Mutating an antibody Fv against a Tsukamurella DUF4333 protein

The target was a DUF4333 domain-containing protein from Tsukamurella: MGASTSEVSKEELESRSSEILAKEVGVTPDSVVCDGPLKAEIGGSQRCVINKGGGSIGMTATITNVQVDEAKWDVKVDDIPAGK

The starting Fv was: VH: DVQLQESGPSLVKPSQTLSLTCSVTGDSIKGKAWSWIRKFPGNRLEYMGYVFYDKFTGYNPSLKSRISITRDTSKNQYYLDLNSVTTEDTATYYCANLVRGYWGQGTLVTVSA VL: DIVLTQSPATLSVTPGNSVSLSCRASQSVGDYLHWYQQKSHESPRLLIKYDDELASGIPSRFRGRGRGTRFRLSINSVETEDFGMYFCQQSYSYNETFGGGTKLEIK

The two are predicted to dock like this:
């Protein structure tokens, strides 16, 4: 766990962001697909896509806290203009 | 303290569209999924669908051709439209945020000629 | 669709005794299984979320446990306010479903 770890892996970011969406937003995604890993420093960010039921929407994960071997991040789902 | 309240007609004629409003106070509807559930006579619950963002919705396949769930964030409301109703659509309709366990009081809608 | 089968349909119990209610899913739902209580003339009330997490404000005499396709709700020392309908619900698939319910009634 040198995991204090300079980054959250793509796979961990996807999996834990799916849990955040399910538990905090009420949407259980079919998948979350991120562009890459998330650098474990406050303000570090990564772009991902949420897929559910044939629809997709973007999100940004942003590190809010870095502790021993753990990082926490907020998920901000994009605003998509109505009627597009 | 979050409250949800259903409003709309209590009687709808067959073949018409059932339209309900859920008014949410105490929290913003943005960034969360909001659902409609109905309870039939005989205590059977049916999940109808949700809206997450405009046009980002999921519907029960048995209703998919007849249902639309939309929202208006400026009014902090979301809506159910169920087309071409029959007497089998008679039920108590609930709006809900299932993740947080918030439910409206329910509104009985009877479909009758 | 994922079918949730609840048993028994009706369970009669004397207050003070403990009971266990069953919910079986037609396929694995992981831990995305939740329990609701609904009393007459009331909206459903969330009891247990994600298999075994007690919802806010719910007494500790309620306990959920299970795995995959088999889930149980236990009520230790049933109180008179516990009588009513109990439903399981899965959120694993986007077409969420409810079980048919178990009626808990006074013996």

The site comprised a helix end (Ala22 to Val25), the following loop (Gly26 to Thr28), strand residues Lys52, Gly55 to Ile57 and Val77, and a loop around Asp79. Initially, VH Phe52 lay against Val25, Val27 and Val77, with VH Tyr53 and VH Phe56 on the neighbouring strands. Antibody residues here always carry VH or VL, unlabelled residues are the target's, and numbering is sequential along each chain. All structures and binding outcomes were computer predictions rather than measurements. Each round started from the best design so far, called the parent.

Round 1, VH G31H + VH F56I + VH R100K, was predicted to be harmless but no improvement, so the parent stayed. VH His31 gained hydrogen bonds to Asp79 and the Val77 backbone, while VH Ile56 kept Lys52 and Gly55 but lost Ser56 and Ile57. VH Lys100 gave up a marginal contact with Glu24. Gains and losses may have cancelled.

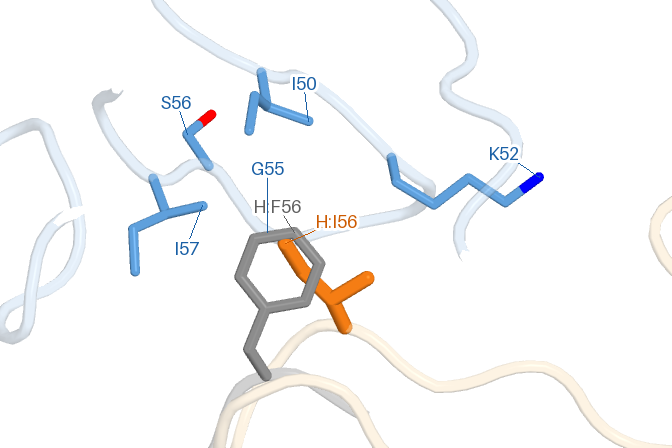
VH F56I, with the old side chain gray, the new one orange, and target residues including Lys52, Gly55 and Ile57 blue. These views use one predicted model apiece and draw its polar contacts as dashes; a bond that most other predictions lack is treated as absent in the text.

In round 2, VH Y50G + VH Y53F was expected to reduce affinity. VH Tyr50 had only grazed Lys52, and VH Tyr53 had rested on Ile57. The variant could not be placed reliably on the target, leaving no new contacts to explain the loss.

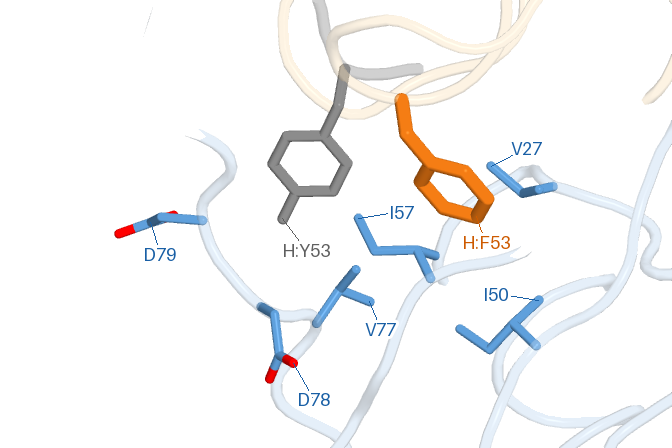
VH Y53F near target Ile57, Val77 and Asp79.

Round 3 tried VH G31D + VL Y94W, which was predicted to be harmful. VH Gly31 had brushed Val25, and VL Tyr94 had leaned on Lys52. No dependable complex emerged, although an aspartate near the acidic Asp78 and Asp79 could plausibly have been repelled.

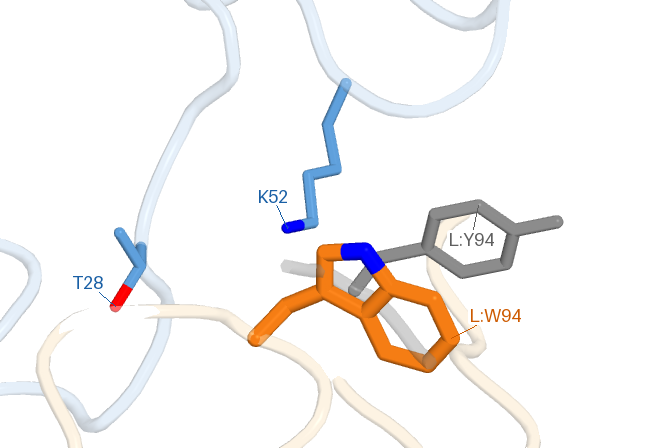
VL Y94W with target Thr28 and Lys52.

The round 4 variant, VH Y50H + VL S93L, was expected to be a weaker binder. VH Tyr50 had hardly reached Lys52, VL Ser93 had no lasting contact, and the new binding mode was uncertain, so the contacts offered no explanation.

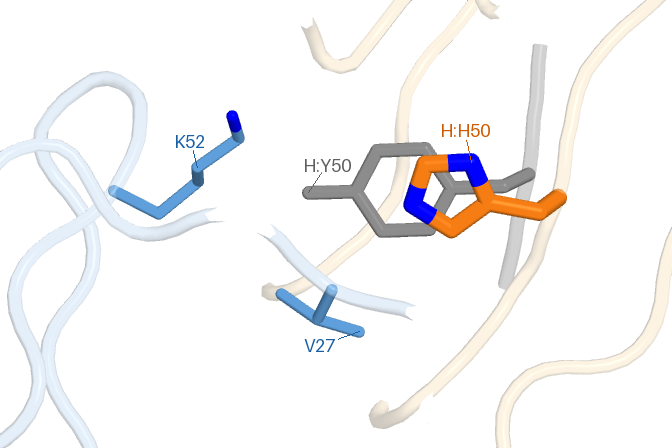
VH Y50H with target Val27 and Lys52.

Round 5 combined VH Y50S + VH Y53E + VL Y50V and was predicted to be harmful. It removed the rings beside Lys52, Ile57 and Lys23, respectively. Lost packing was a reasonable guess, but there was no trustworthy structure to check it against.

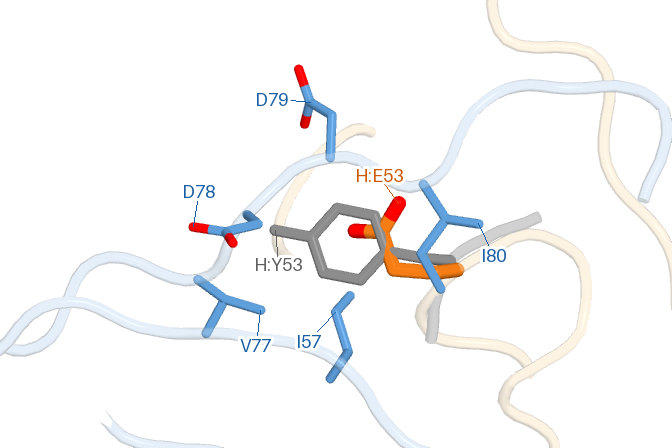
VH Y53E near target Ile57, Asp78 and Asp79.

In round 6, VH F56H + VL Y50F + VL S93P was expected to leave affinity about unchanged, and was not kept. VH His56 traded packing against Lys52 and Ile57 for a hydrogen bond to the Ser56 backbone. VL Phe50 still covered Lys23, suggesting that the ring sufficed for that contact. New contacts from VL Pro93 to Thr28 and VL Tyr94 to Asp30 brought no net gain.

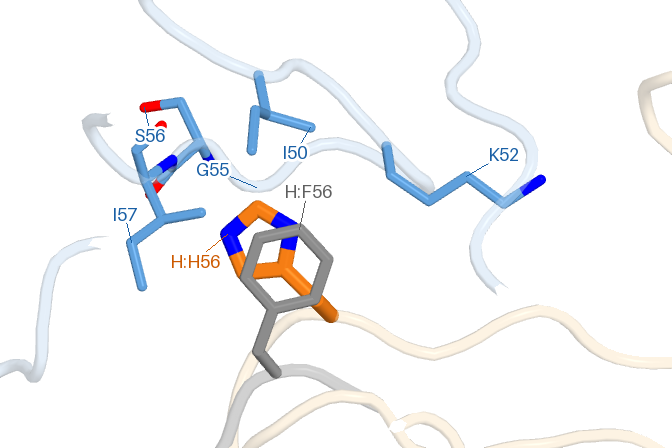
VH F56H with target Gly55, Ser56 and Ile57.

Round 7, VH G31P + VH F56L, was expected to reduce affinity. VH Phe56 had spanned Lys52 and Gly55 to Ile57, and the variant's placement was unresolved. Proline restricts the backbone far more than glycine and may have strained CDR-H1, but neither mutation was tested alone.

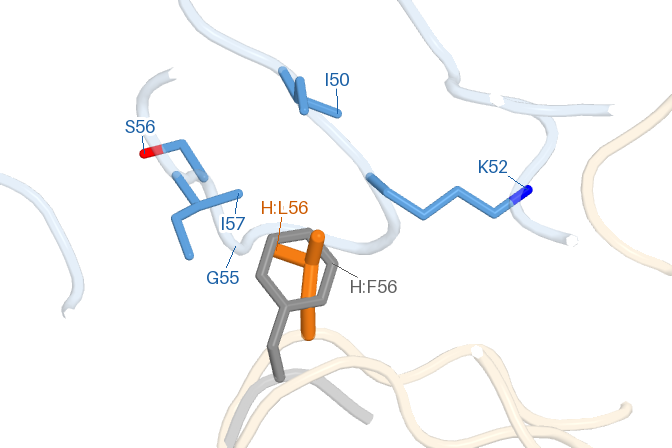
VH F56L with target Lys52, Gly55 and Ile57.

For round 8, VH R100N + VL S91N + VL S93I was predicted to be neutral, leaving the parent in place. VL Asn91 retained the hydrogen bond to Thr28, understandably, since it came from the antibody backbone. Neither VH Asn100 nor VL Ile93 engaged the target steadily, and their predecessors had made little or no contact.

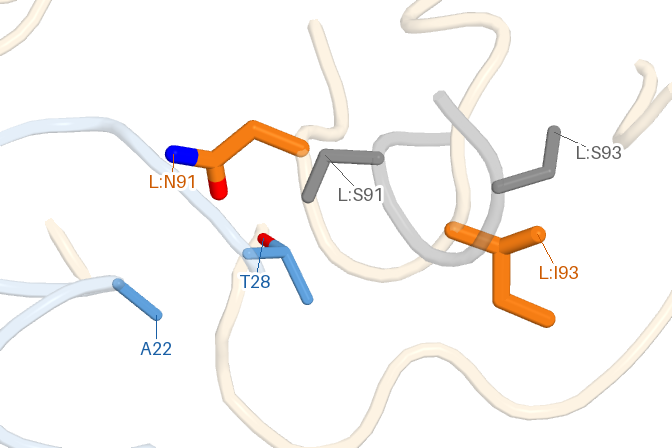
VL S91N + VL S93I near target Ala22 and Thr28.

Round 9 introduced VH F52Y + VH D54S, giving what was expected to be a weaker binder. VH Asp54 had no stable partner, whereas VH Phe52 had sat among Val25, Val27 and Val77. A hydroxyl may be costly to bury among valines, though the variant could not be modelled with confidence.

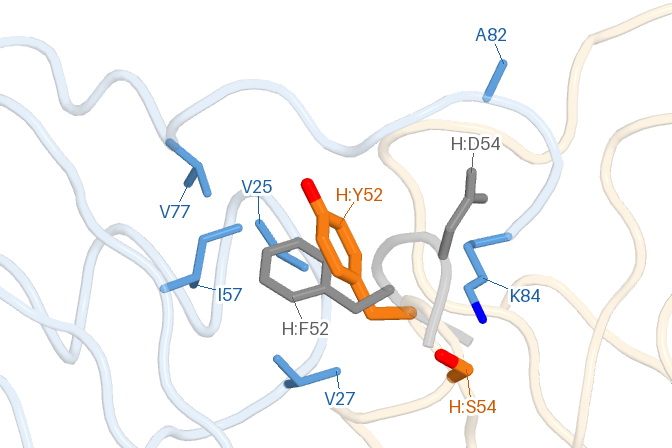
VH F52Y + VH D54S with target Val25, Val27, Val77 and Lys84.

In round 10, VH Y53R + VL Y50R + VL S93R was predicted to be harmful. Arginines replaced the rings on Ile57 and Lys23, along with an unengaged serine. No reliable arrangement was found, but positive charge seemed a poor match for either a hydrophobic side chain or a lysine.

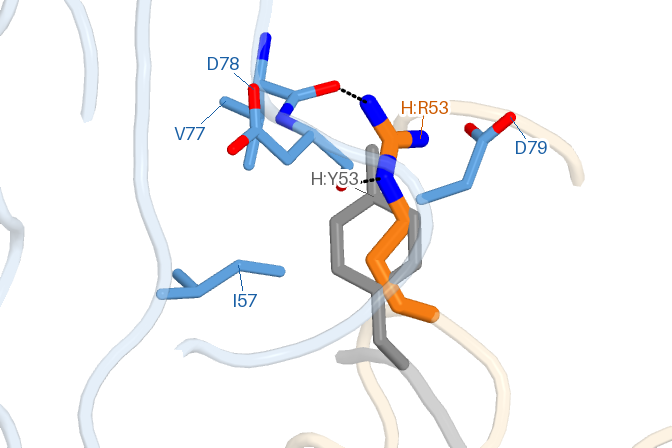
VH Y53R near target Ile57, Val77 and Asp79.

Round 11, VH A33V + VL Y94D, was expected to enhance affinity and became the parent. VH Ala33 had touched Gly26 and shared a backbone hydrogen bond with Val25; the valine instead packed along Val25, Gly26 and Val27. VL Asp94 replaced ring packing on Lys52 with a salt bridge. Better hydrophobic fit and charge pairing were both plausible contributors, and their shares could not be separated.

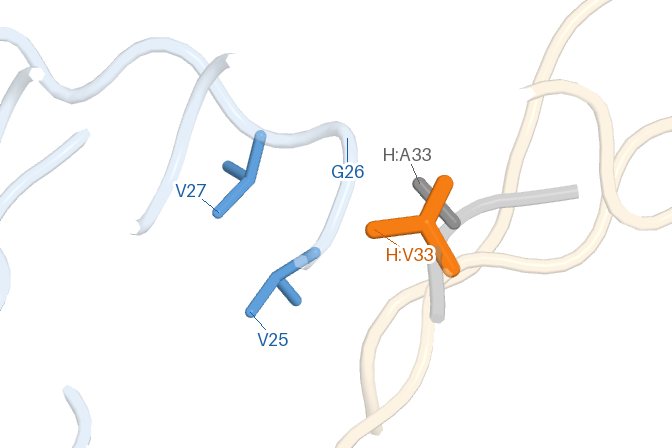
VH A33V with target Val25, Gly26 and Val27.

In round 12, VH V33I + VH V99R + VL D94Y was predicted to be very harmful. It removed the aspartate paired with Lys52 and enlarged both valines that had rested on Val25. Crowding may have compounded the lost salt bridge, but the new geometry was too uncertain to tell.

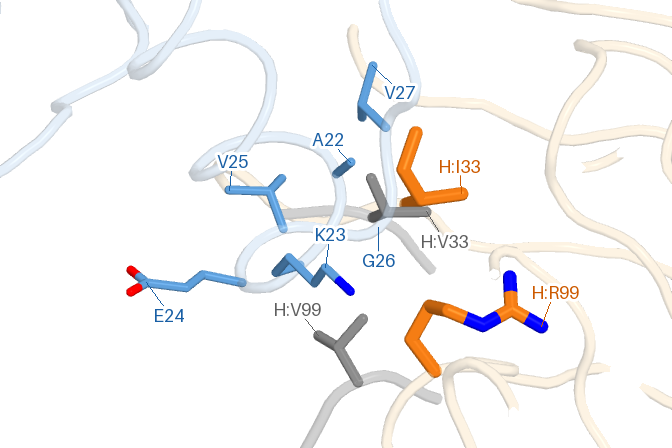
VH V33I + VH V99R beside target Ala22 through Val27.

The round 13 variant, VH Y53A + VH K55G + VH F56I, was expected to be a much stronger binder and took over as parent. In the round 11 design, VH Tyr53 had hydrogen bonded to the Ser56 backbone and packed against Ile57 and Pro81; alanine only skimmed the latter two. VH Gly55 just reached target Gly55, where the lysine had made no steady contact. VH Ile56 kept Lys52, Gly55 and Ile57, gained Ser56, and lost Val27 and Ile50.

These contacts did not explain so large a gain. Smaller side chains may have let CDR-H2 settle more comfortably. VH F56I had also appeared in the neutral round 1, so it could not simply be given the credit.

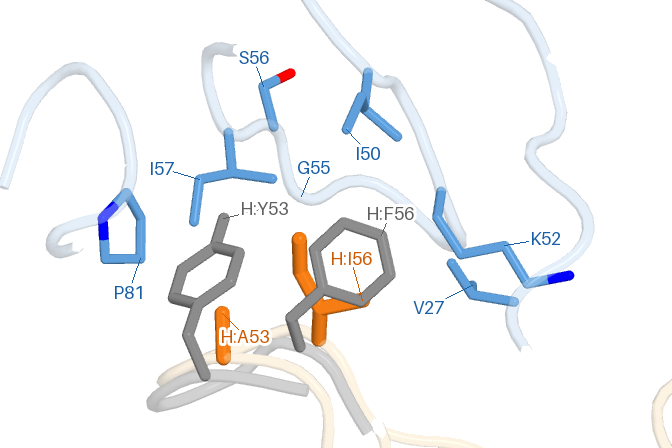
VH F56I + VH Y53A with target Lys52, Ser56, Ile57 and Pro81.

Round 14 tried VH G31S + VH F52Y + VH D54T, which was expected to reduce affinity sharply. VH Tyr52 stayed on the valines but lost Ile57, and VH Val99 came off Val25. VH Ser31 made only glancing contacts, while VH Thr54 gained packing and a hydrogen bond at Lys84. As in round 9, suspicion fell on the hydroxyl in a hydrophobic patch, although VH Asp54 had changed both times too.

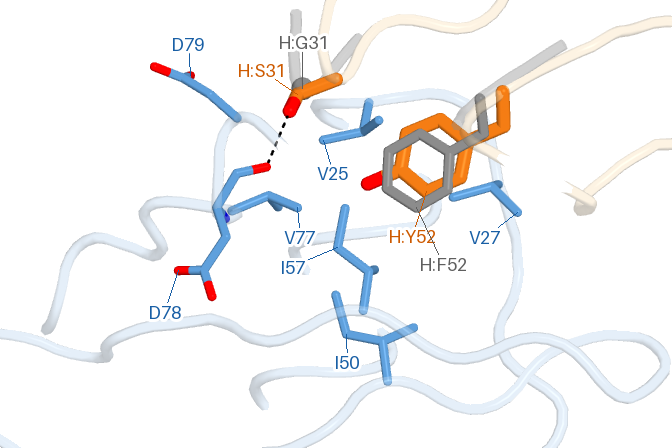
VH F52Y + VH G31S with target Val25, Val27, Val77 and Asp79.

In round 15, VH V33I + VH F52D + VL D94F was predicted to be severely harmful. No credible complex was obtained. The likely problem was mismatched chemistry: a carboxylate replaced the ring on Val25, Val27, Ile57 and Val77, while a ring replaced the carboxylate at Lys52.

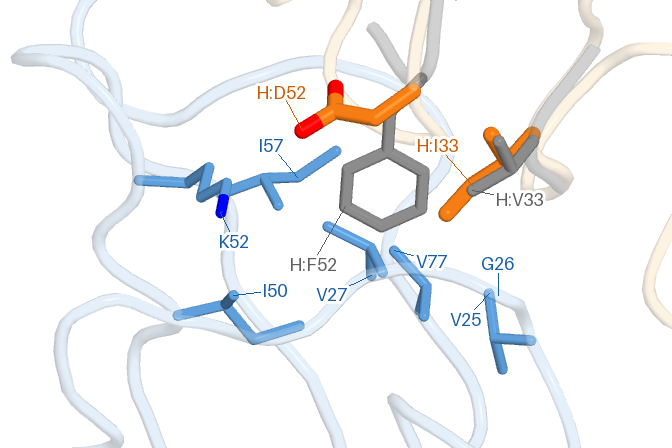
VH V33I + VH F52D, laid onto the parent's pose, with target Val25, Val27, Ile57 and Val77.

Round 16, VH V33Y + VH V99S + VL Y50W, was expected to give a weaker binder. VH Tyr33 kept Gly26 and Val27 but lost Val25, which VH Ser99 now only grazed. VL Trp50 covered Ala22 and Lys23 without the tyrosine's hydrogen bond to the Lys23 backbone, and VL Tyr32 shifted from Lys23 to Thr28. New packing at Lys52 and Pro81 apparently did not make up for the looser hold on the helix end.

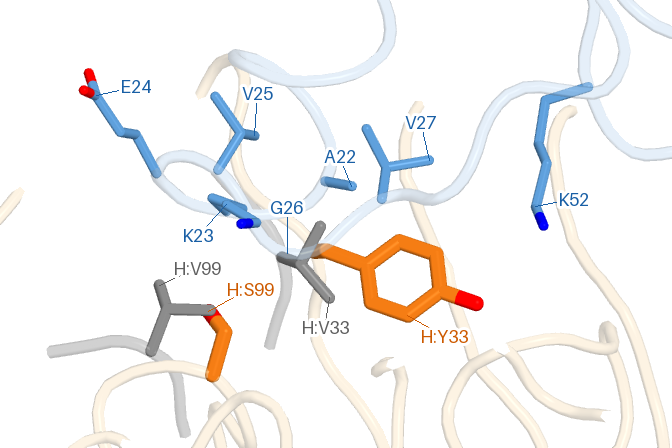
VH V33Y + VH V99S with target Val25, Gly26 and Val27.

In round 17, VH G31A + VH D54G + VL Y32R was predicted to be helpful and was kept. VH Ala31 packed against Val77, which glycine had merely brushed, and its backbone hydrogen bonded to Asp79. VH Gly54 made a backbone-to-backbone hydrogen bond with Asp79, and framework VH Arg71 gained a salt bridge to the same residue. Removing VH Asp54, which had scarcely touched Pro81, may have let this acidic loop approach. VL Arg32 exchanged packing on Ala22 and Lys23 for a hydrogen bond to Thr28, while VH Ala53 settled onto Ile57 and VH Val99 reached Glu24. No single mutation was isolated as the cause.

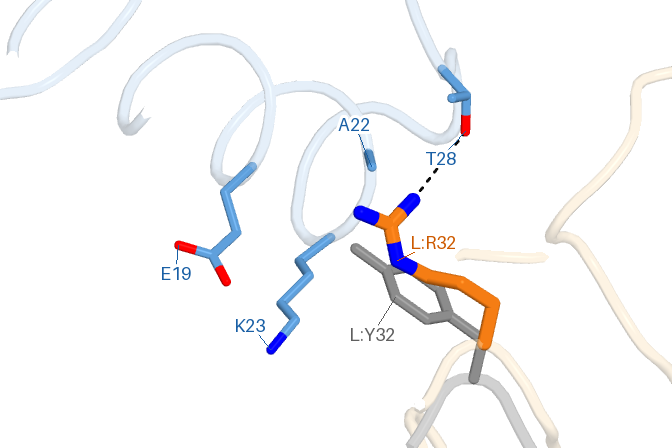
VL Y32R with target Ala22, Lys23 and Thr28.

The round 17 design was the best overall and was expected to be a much stronger binder than the start. It carried VH G31A + A33V + Y53A + D54G + K55G + F56I and VL Y32R + Y94D: VH: DVQLQESGPSLVKPSQTLSLTCSVTGDSIKAKVWSWIRKFPGNRLEYMGYVFAGGITGYNPSLKSRISITRDTSKNQYYLDLNSVTTEDTATYYCANLVRGYWGQGTLVTVSA VL: DIVLTQSPATLSVTPGNSVSLSCRASQSVGDRLHWYQQKSHESPRLLIKYDDELASGIPSRFRGRGRGTRFRLSINSVETEDFGMYFCQQSYSDNETFGGGTKLEIK

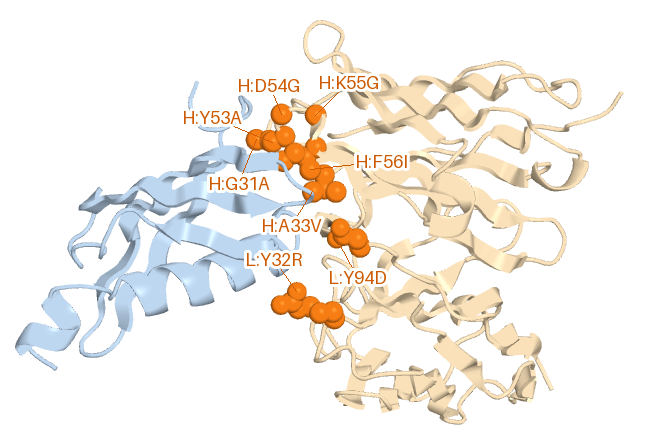
The final complex, with the target pale blue, the Fv pale orange and side chains that differ from the start as orange spheres.

Taken together, the predictions favored a hydrophobic centre: VH Phe52 on Val27 and Val77, compact valines at VH 33 and VH 99 around Val25 and Gly26, and VH Ile56 across Lys52 and Ile57. They favored alanine or glycine at VH 31 and VH 53 to 55, with backbone groups and VH Arg71 meeting Asp79. The light chain supplied polar partners: VL Asp94 for Lys52, VL Asp31 for Lys23 and VL Arg32 for Thr28, alongside an aromatic VL Tyr50 against the helix. Since mutations always came in groups, the warnings are inferences, but the predictions went against designs that put a hydroxyl or charge at VH 52, exceeded valine's size at VH 33, made VH 99 polar, replaced VH Tyr50, removed the ring at VL 50, or gave up the salt bridge to Lys52.